Client: One helical arginine stands out on my target, a DUF2218 domain-containing protein, because every CDR loop of my nanobody reaches toward it.

The target sequence is: MPQAHAEVRTERAQRYLKQLASHLGERCEITEETDSTRITLPQDRATGHCLLTPRAETLTLHAEADTADDLASVQDVIGRHLERFGERDGLTVAWSAEQPQQ

The starting nanobody is: EVQLVESGGGLVQPGGSLRLSCAASGFNFEDSFMYWVRQAPGKGLEWVSEINADGDDTKYPQSVRGRFTISRDNAKNTLYLQMNSLRPEDTAVYYCAKPDPFDSSKPPSLEGLVRGQGTLVTVSS

The two are predicted to dock like this:
């Protein structure tokens, strides 16, 4: 299953997560999990989701989709919005195919 | 349902001032970037101002910089535009707008913004 990861360095992880979930929640399904929030794209756009885990100094992103094209859509939607919201803080999202430690 | 309701437009002489308001509902206003856009008679949409969610970062095109001030009150879900030193070329319908969740461009596509019905500002002697 196509997937990608990013570690976004920020002390405002909770704020950016709230802002992203509020904005994308107008069109996407938002599911709260134990330590994470899942944002699932509407199926008429792509079959995929991103799991976001806030920590004290990072926001961890795990994107997963049925196809490489759908994965690219998830990465683009999530990454561009986060970079927009964190523009003042110089926030960047760099995606990697390497998975975090299990 | 997203609703944006603009008010405060009217007829004003050149050099005058107006303050526009926009009441927002149906979304988490405090988490959204907000915009003013305008459409002069017979012309397309023009971006007028941008403000971030917290209200501490504002942007303007050169045509209005120094004359217009965008602000927001997140407790009242209200967006404002203070327009000073108005000119005849500022005559337009002014729209309060928010970004579409699937448009992450910088600046956002004007056609992709969700906007209200607008309020008419006429600057004429």
């Amino acid at each position: 299953m196509p997937q990608a990861h990013a570690e976004v360095r920020t002390e405002r992880a909770q704020r950016y997560l709230k802002q992203l979930a509020s904005h994308l929640g107008e069109r996407c399904e938002i599911t709260e999990e134990t330590d994470s929030t899942r944002i699932t794209l509407p199926q008429d756009r792509a079959t995929g989701h991103c799991l976001l885990t806030p920590r004290a100094e990072t926001l961890t992103l795990h994107a997963e989709a049925d196809t490489a094209d759908d994965l690219a859509s998830v990465q683009d939607v999530i990454g561009r919005h986060l970079e927009r919201f964190g523009e003042r803080d110089g926030l960047t999202v760099a995606w990697s195919a390497e998975q975090p430690q299990q | 349902e997203v609703q944006l309701v603009e008010s405060g437009g009217g007829l004003v002489q050149p050099g005058g001032s107006l303050r526009l308001s926009c009441a927002a509902s149906g979304f988490n206003f405090e988490d959204s970037f907000m915009y003013w856009v305008r459409q002069a008679p017979g012309k397309g949409l023009e971006w007028v101002s941008e403000i971030n969610a917290d209200g501490d970062d504002t942007k303007y095109p050169q045509s209005v910089r120094g004359r217009f001030t965008i602000s927001r009150d997140n407790a009242k879900n209200t967006l404002y535009l203070q327009m000073n030193s108005l000119r005849p070329e500022d005559t337009a319908v002014y729209y309060c707008a928010k970004p579409d969740p699937f448009d992450s461009s910088k600046p956002p596509s004007l056609e992709g913004l969700v906007r209200g019905q607008g309020t008419l500002v006429t600057v004429s002697s």

What surrounds that arginine?

Consultant: That is target R84, numbering sequentially along each chain rather than by an antibody scheme. It belongs to a mostly helical, positively charged site that also includes R15, K18, R27 and R88. All the structures and binding outcomes here are computed, and none has been measured.

Client: In what direction, if any, would F27L/D31W/F102N move binding?

Consultant: Sharply downward, by prediction. In CDR1, D31 loses salt bridges to target R15 and K18, and position 27 loses a faint contact with target E26. In CDR3, N102 leaves the target patch around R27, C28, P42 and V77. The binder shifts, placing W31 on that patch and breaking the polar contacts of its own N28 and E30. No single mutation can take the blame, and the starting sequence remains the working design.

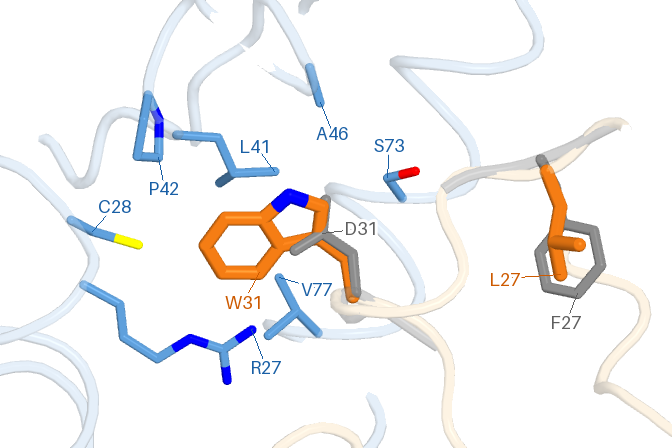
D31W and F27L, with the old binder overlaid on the new pose and target R27, C28, P42 and V77 drawn; old side chains are gray, new ones orange and target residues blue. The close-ups each come from a single predicted structure, whose polar contacts are dashed; some don't hold up in repeat predictions, and the text doesn't count them.

Client: What would you expect from A53P?

Consultant: Expect stronger binding, probably. The CDR2 alanine only grazes target R15 and Q19, whereas proline rests against Q19 and F85. Its ring plausibly fills spare room and steadies the loop. A53P enters the working design.

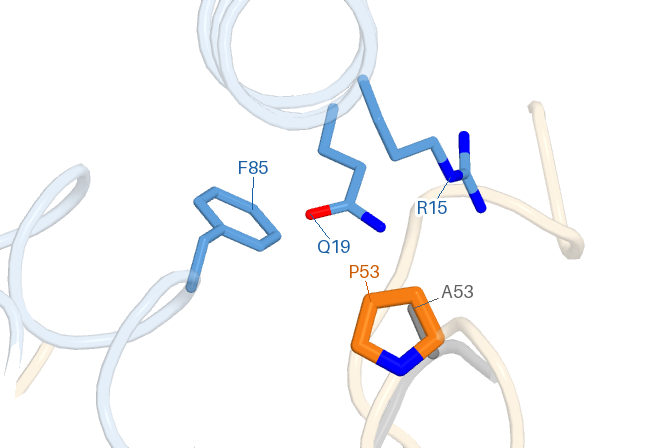
A53P beside target R15, Q19 and F85.

Client: Might the F102W variant bind more poorly?

Consultant: No, it is predicted to bind better. Tryptophan keeps this CDR3 position against target R27, C28, P42 and R45 and also reaches V77, which phenylalanine touches in the starting model but not after A53P. The larger ring probably covers the patch more fully. F102W is kept.

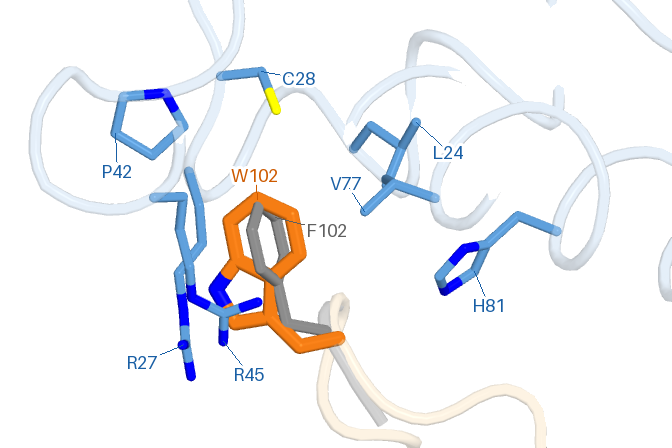
F102W among target R27, C28, P42, R45 and V77.

Client: Does binding get worse or better with S104T?

Consultant: Neither, according to the prediction. In CDR3, serine hydrogen-bonds to target R80, while threonine makes a backbone hydrogen bond and leans on the same arginine. That appears to be an even exchange, and the working design keeps serine.

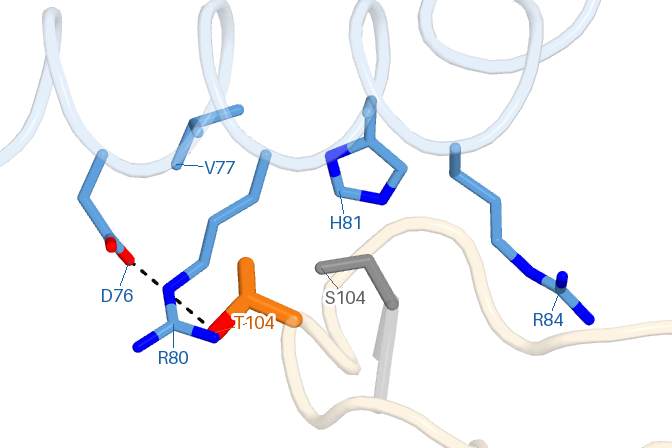
S104T with target D76, R80, H81 and R84.

Client: Does P99H improve binding, or is it a liability?

Consultant: It is a predicted liability. This CDR3 proline lies against target H23. Histidine preserves that contact and adds a hydrogen bond, so the contacts don't explain the decline. Proline may help shape the loop, and it stays.

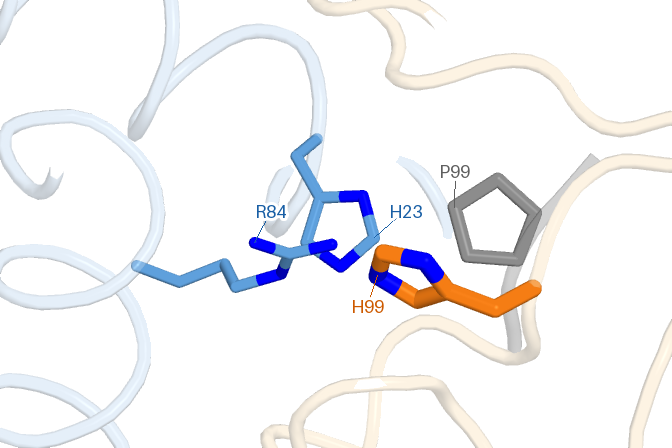
P99H near target H23 and R84.

Client: For D54Y, indicate the direction of any change in binding.

Consultant: Downward: modelled binding deteriorates greatly. The CDR2 aspartate forms salt bridges with target R12 and R15. Tyrosine lies along R15 and hydrogen-bonds to it, but that apparently cannot replace a negative charge between arginines. D54 stays.

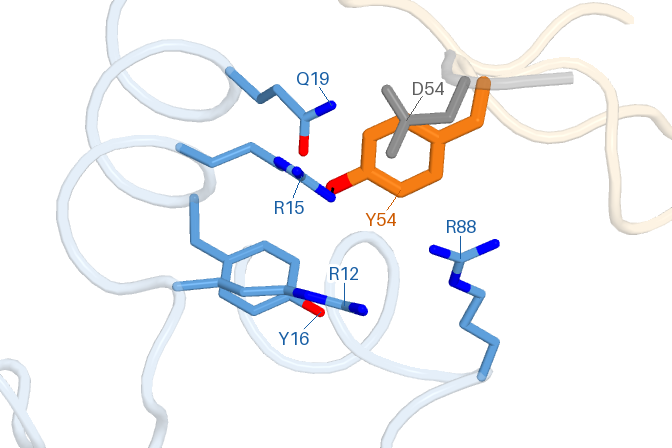
D54Y with target R12, R15, Y16 and Q19.

Client: Which way, if any, would P101N move binding?

Consultant: Downward, in the prediction. Asparagine retains this CDR3 position's backbone hydrogen bonds to target H23 and H81, and its contact with E26, but loses proline's packing against H23 and R27. The ring's fit seems to matter beyond the hydrogen bonds, so P101 remains.

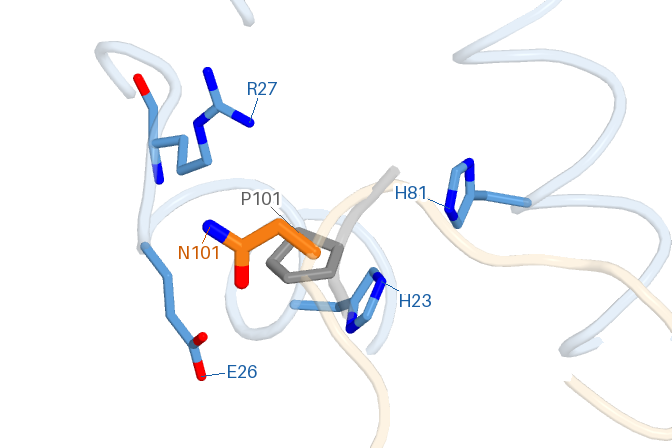
P101N among target H23, E26, R27 and H81.

Client: What would you expect if F33P were applied?

Consultant: Expect much weaker binding. The CDR1 phenylalanine rests on target R84 and F85, while proline merely brushes Q19. Binder Y35 also loses its hydrogen bond to target R84, and new contacts, including a salt bridge from binder D57 to target R88, do not compensate. Proline may distort the backbone here, so lost aromatic packing need not be the cause. The mutation is dropped.

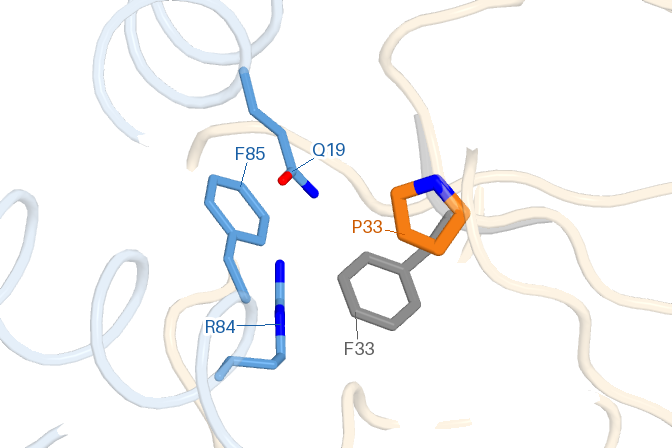
F33P with target Q19, R84 and F85.

Client: Might P99A be expected to bind more poorly?

Consultant: Yes, poorer binding is expected. Alanine hardly reaches target H23 or R84, giving up proline's packing on H23, although binder P108 now settles against target R84. Since histidine also falls short while keeping its contact, proline's effect on loop shape may be what counts in this working design, which is unchanged.

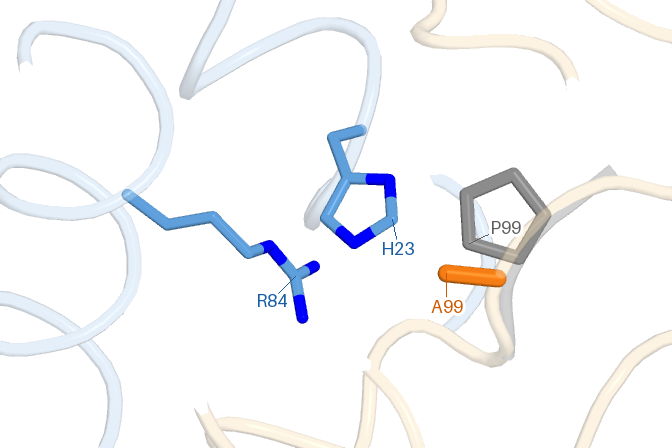
P99A near target H23 and R84.

Client: Is binding worse or better with D54N?

Consultant: Far worse, by prediction. Asparagine is about the size of aspartate but neutral, and the salt bridges to target R12 and R15 give way to glancing contacts with R15 and Q19. Binder W102 gains contact with target L41 without rescuing the variant. Together with D54Y, this points to charge as the requirement, and aspartate is retained.

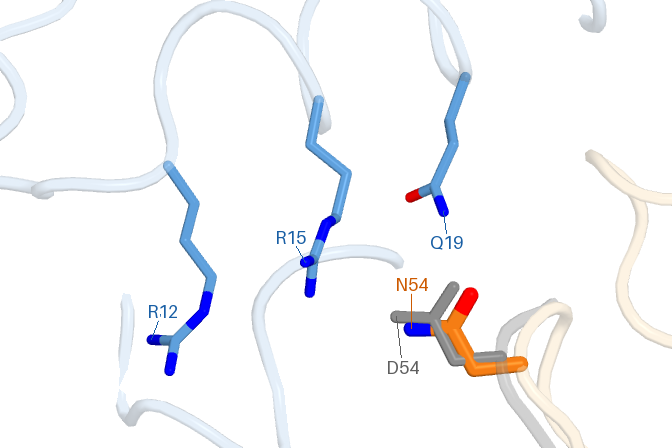
D54N beside target R12, R15 and Q19.

Client: Is D31S an improvement or a liability?

Consultant: A large predicted liability. In the working design, D31 forms a salt bridge with target K18, hydrogen-bonds to S22 and fits against both of them and Q19. Serine keeps only the Q19 contact, presumably because it is shorter and uncharged. It is not carried forward.

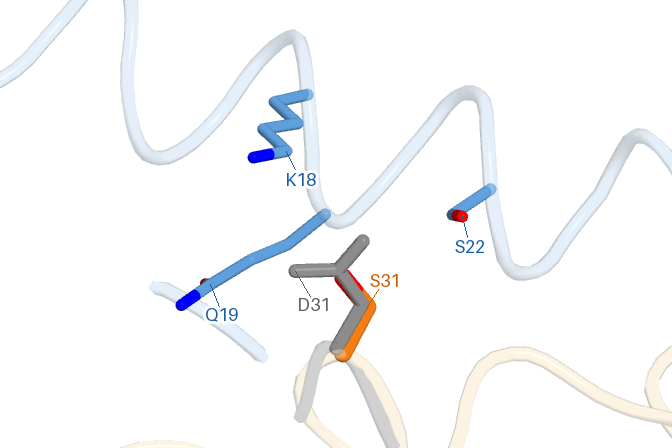
D31S with target K18, Q19 and S22.

Client: For D31F, what is the direction of any change?

Consultant: Steeply downward for computed binding. Phenylalanine spreads over target R15, K18, Q19 and S22, but the salt bridge and hydrogen bond disappear, and binder E30 loses its own bridge to target K18. Bulk seems a poor substitute for charge on this polar helix, so D31 stays.

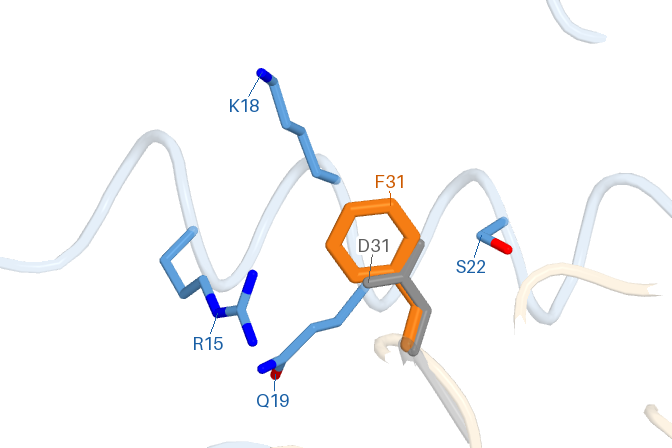
D31F with target R15, K18, Q19 and S22.

Client: In what direction, if any, would F27R move binding?

Consultant: Downward, as modelled. Binder F27 only skims target E26, and arginine finds no lasting partner, so the contacts explain little. The phenylalanine may support the fold of CDR1 from within. The working design keeps it.

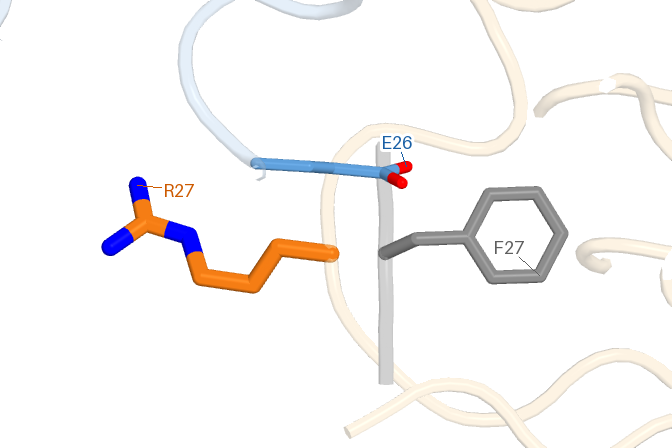
F27R with target E26.

Client: What would you expect from D103N?

Consultant: Expect stronger binding, probably. This CDR3 aspartate has only marginal contact with target H81, and asparagine has no consistent target contact, so no new interaction accounts for the gain. Removing an unpaired charge might make it easier to shed water near the interface. D103N joins the working design.

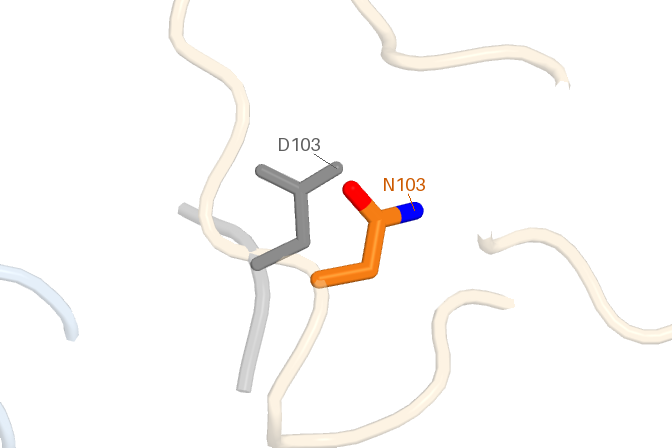
D103N, with no target residue near enough to draw.

Client: Might the G112K variant bind more poorly?

Consultant: No, predicted binding is similar. Neither glycine nor lysine engages the target from this CDR3 position. Binder K106 ends up near the like-charged target R84, with no evident net cost. Glycine stays.

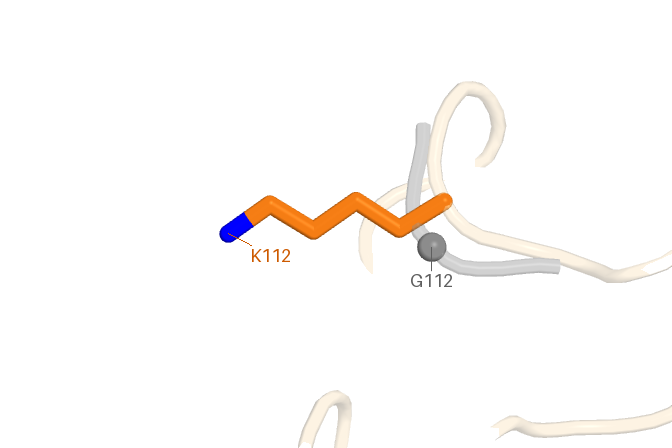
G112K, with no target residue near enough to draw.

Client: Does binding get worse or better with F33D/P99A/S104T?

Consultant: Better, the prediction says. D33 trades packing on target R84 and F85 for a hydrogen bond to Q19. A99 largely lets go of target H23, and T104 rests against target R80 in place of serine's hydrogen bonds. Elsewhere, binder N103 and S105 gain backbone hydrogen bonds to target R84, and binder K106 lies against it. Meanwhile binder E30 and D31 lose their links to target R15, and D31 comes away from target Q19.

In earlier working designs P99A alone is unfavorable and S104T neutral, and F33D is never seen alone, so the credit belongs to the combination. It may let CDR3 settle differently around target R84. All three mutations are kept.

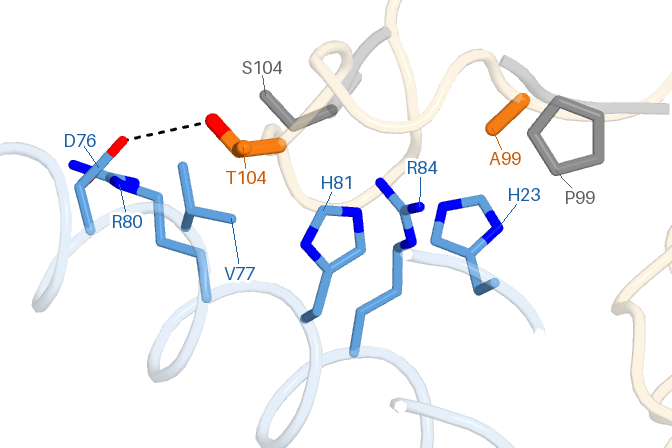
S104T and P99A with target H23, R80, H81 and R84.

Client: Does K106N improve binding, or is it a liability?

Consultant: Neither; it is predicted to be neutral. The CDR3 lysine lies against target R84 and E87, while asparagine keeps the R84 contact and hydrogen-bonds to E87. Either arrangement seems adequate, and lysine remains.

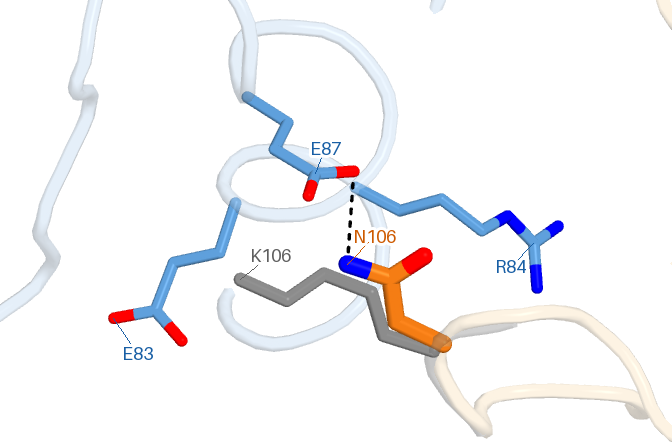
K106N beside target E83, R84 and E87.

Client: Which variant comes out best overall?

Consultant: The one carrying F33D/A53P/P99A/F102W/D103N/S104T. It is predicted to bind far better than the starting nanobody, and its interface is modelled with confidence.

Its sequence is: EVQLVESGGGLVQPGGSLRLSCAASGFNFEDSDMYWVRQAPGKGLEWVSEINPDGDDTKYPQSVRGRFTISRDNAKNTLYLQMNSLRPEDTAVYYCAKADPWNTSKPPSLEGLVRGQGTLVTVSS

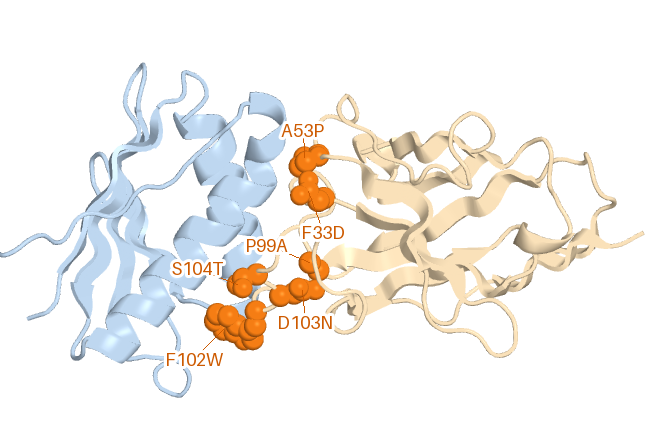
The whole final complex, with the target pale blue, the binder pale orange and side chains that differ from the start as orange spheres.

Client: What does this target want from a binder?

Consultant: The predictions favor acidic side chains facing its basic residues, most clearly binder D31 at target K18 and binder D54 at target R15. Further salt bridges join binder E30, D56 and D100 to target K18, R88 and R27, and binder K59 and K98 to target E87 and E26, respectively, though no variant changes those binder positions.

They also favor well-fitted rings: binder P53 on target Q19, binder P101 against target H23 and R27, and a large aromatic at binder 102 over the target patch around C28, P42 and V77. Neutral asparagine is preferred to aspartate at binder 103, while 104, 106 and 112 tolerate the substitutions tried. Binder positions 33, 99 and 104 are best judged together, since their favored combination comes with CDR3 backbone hydrogen bonds to target R84.

The predictions argue against neutralizing binder D31 or D54, even in exchange for more packing, and against proline at 33, arginine at 27, asparagine at 101 or replacing P99 on its own.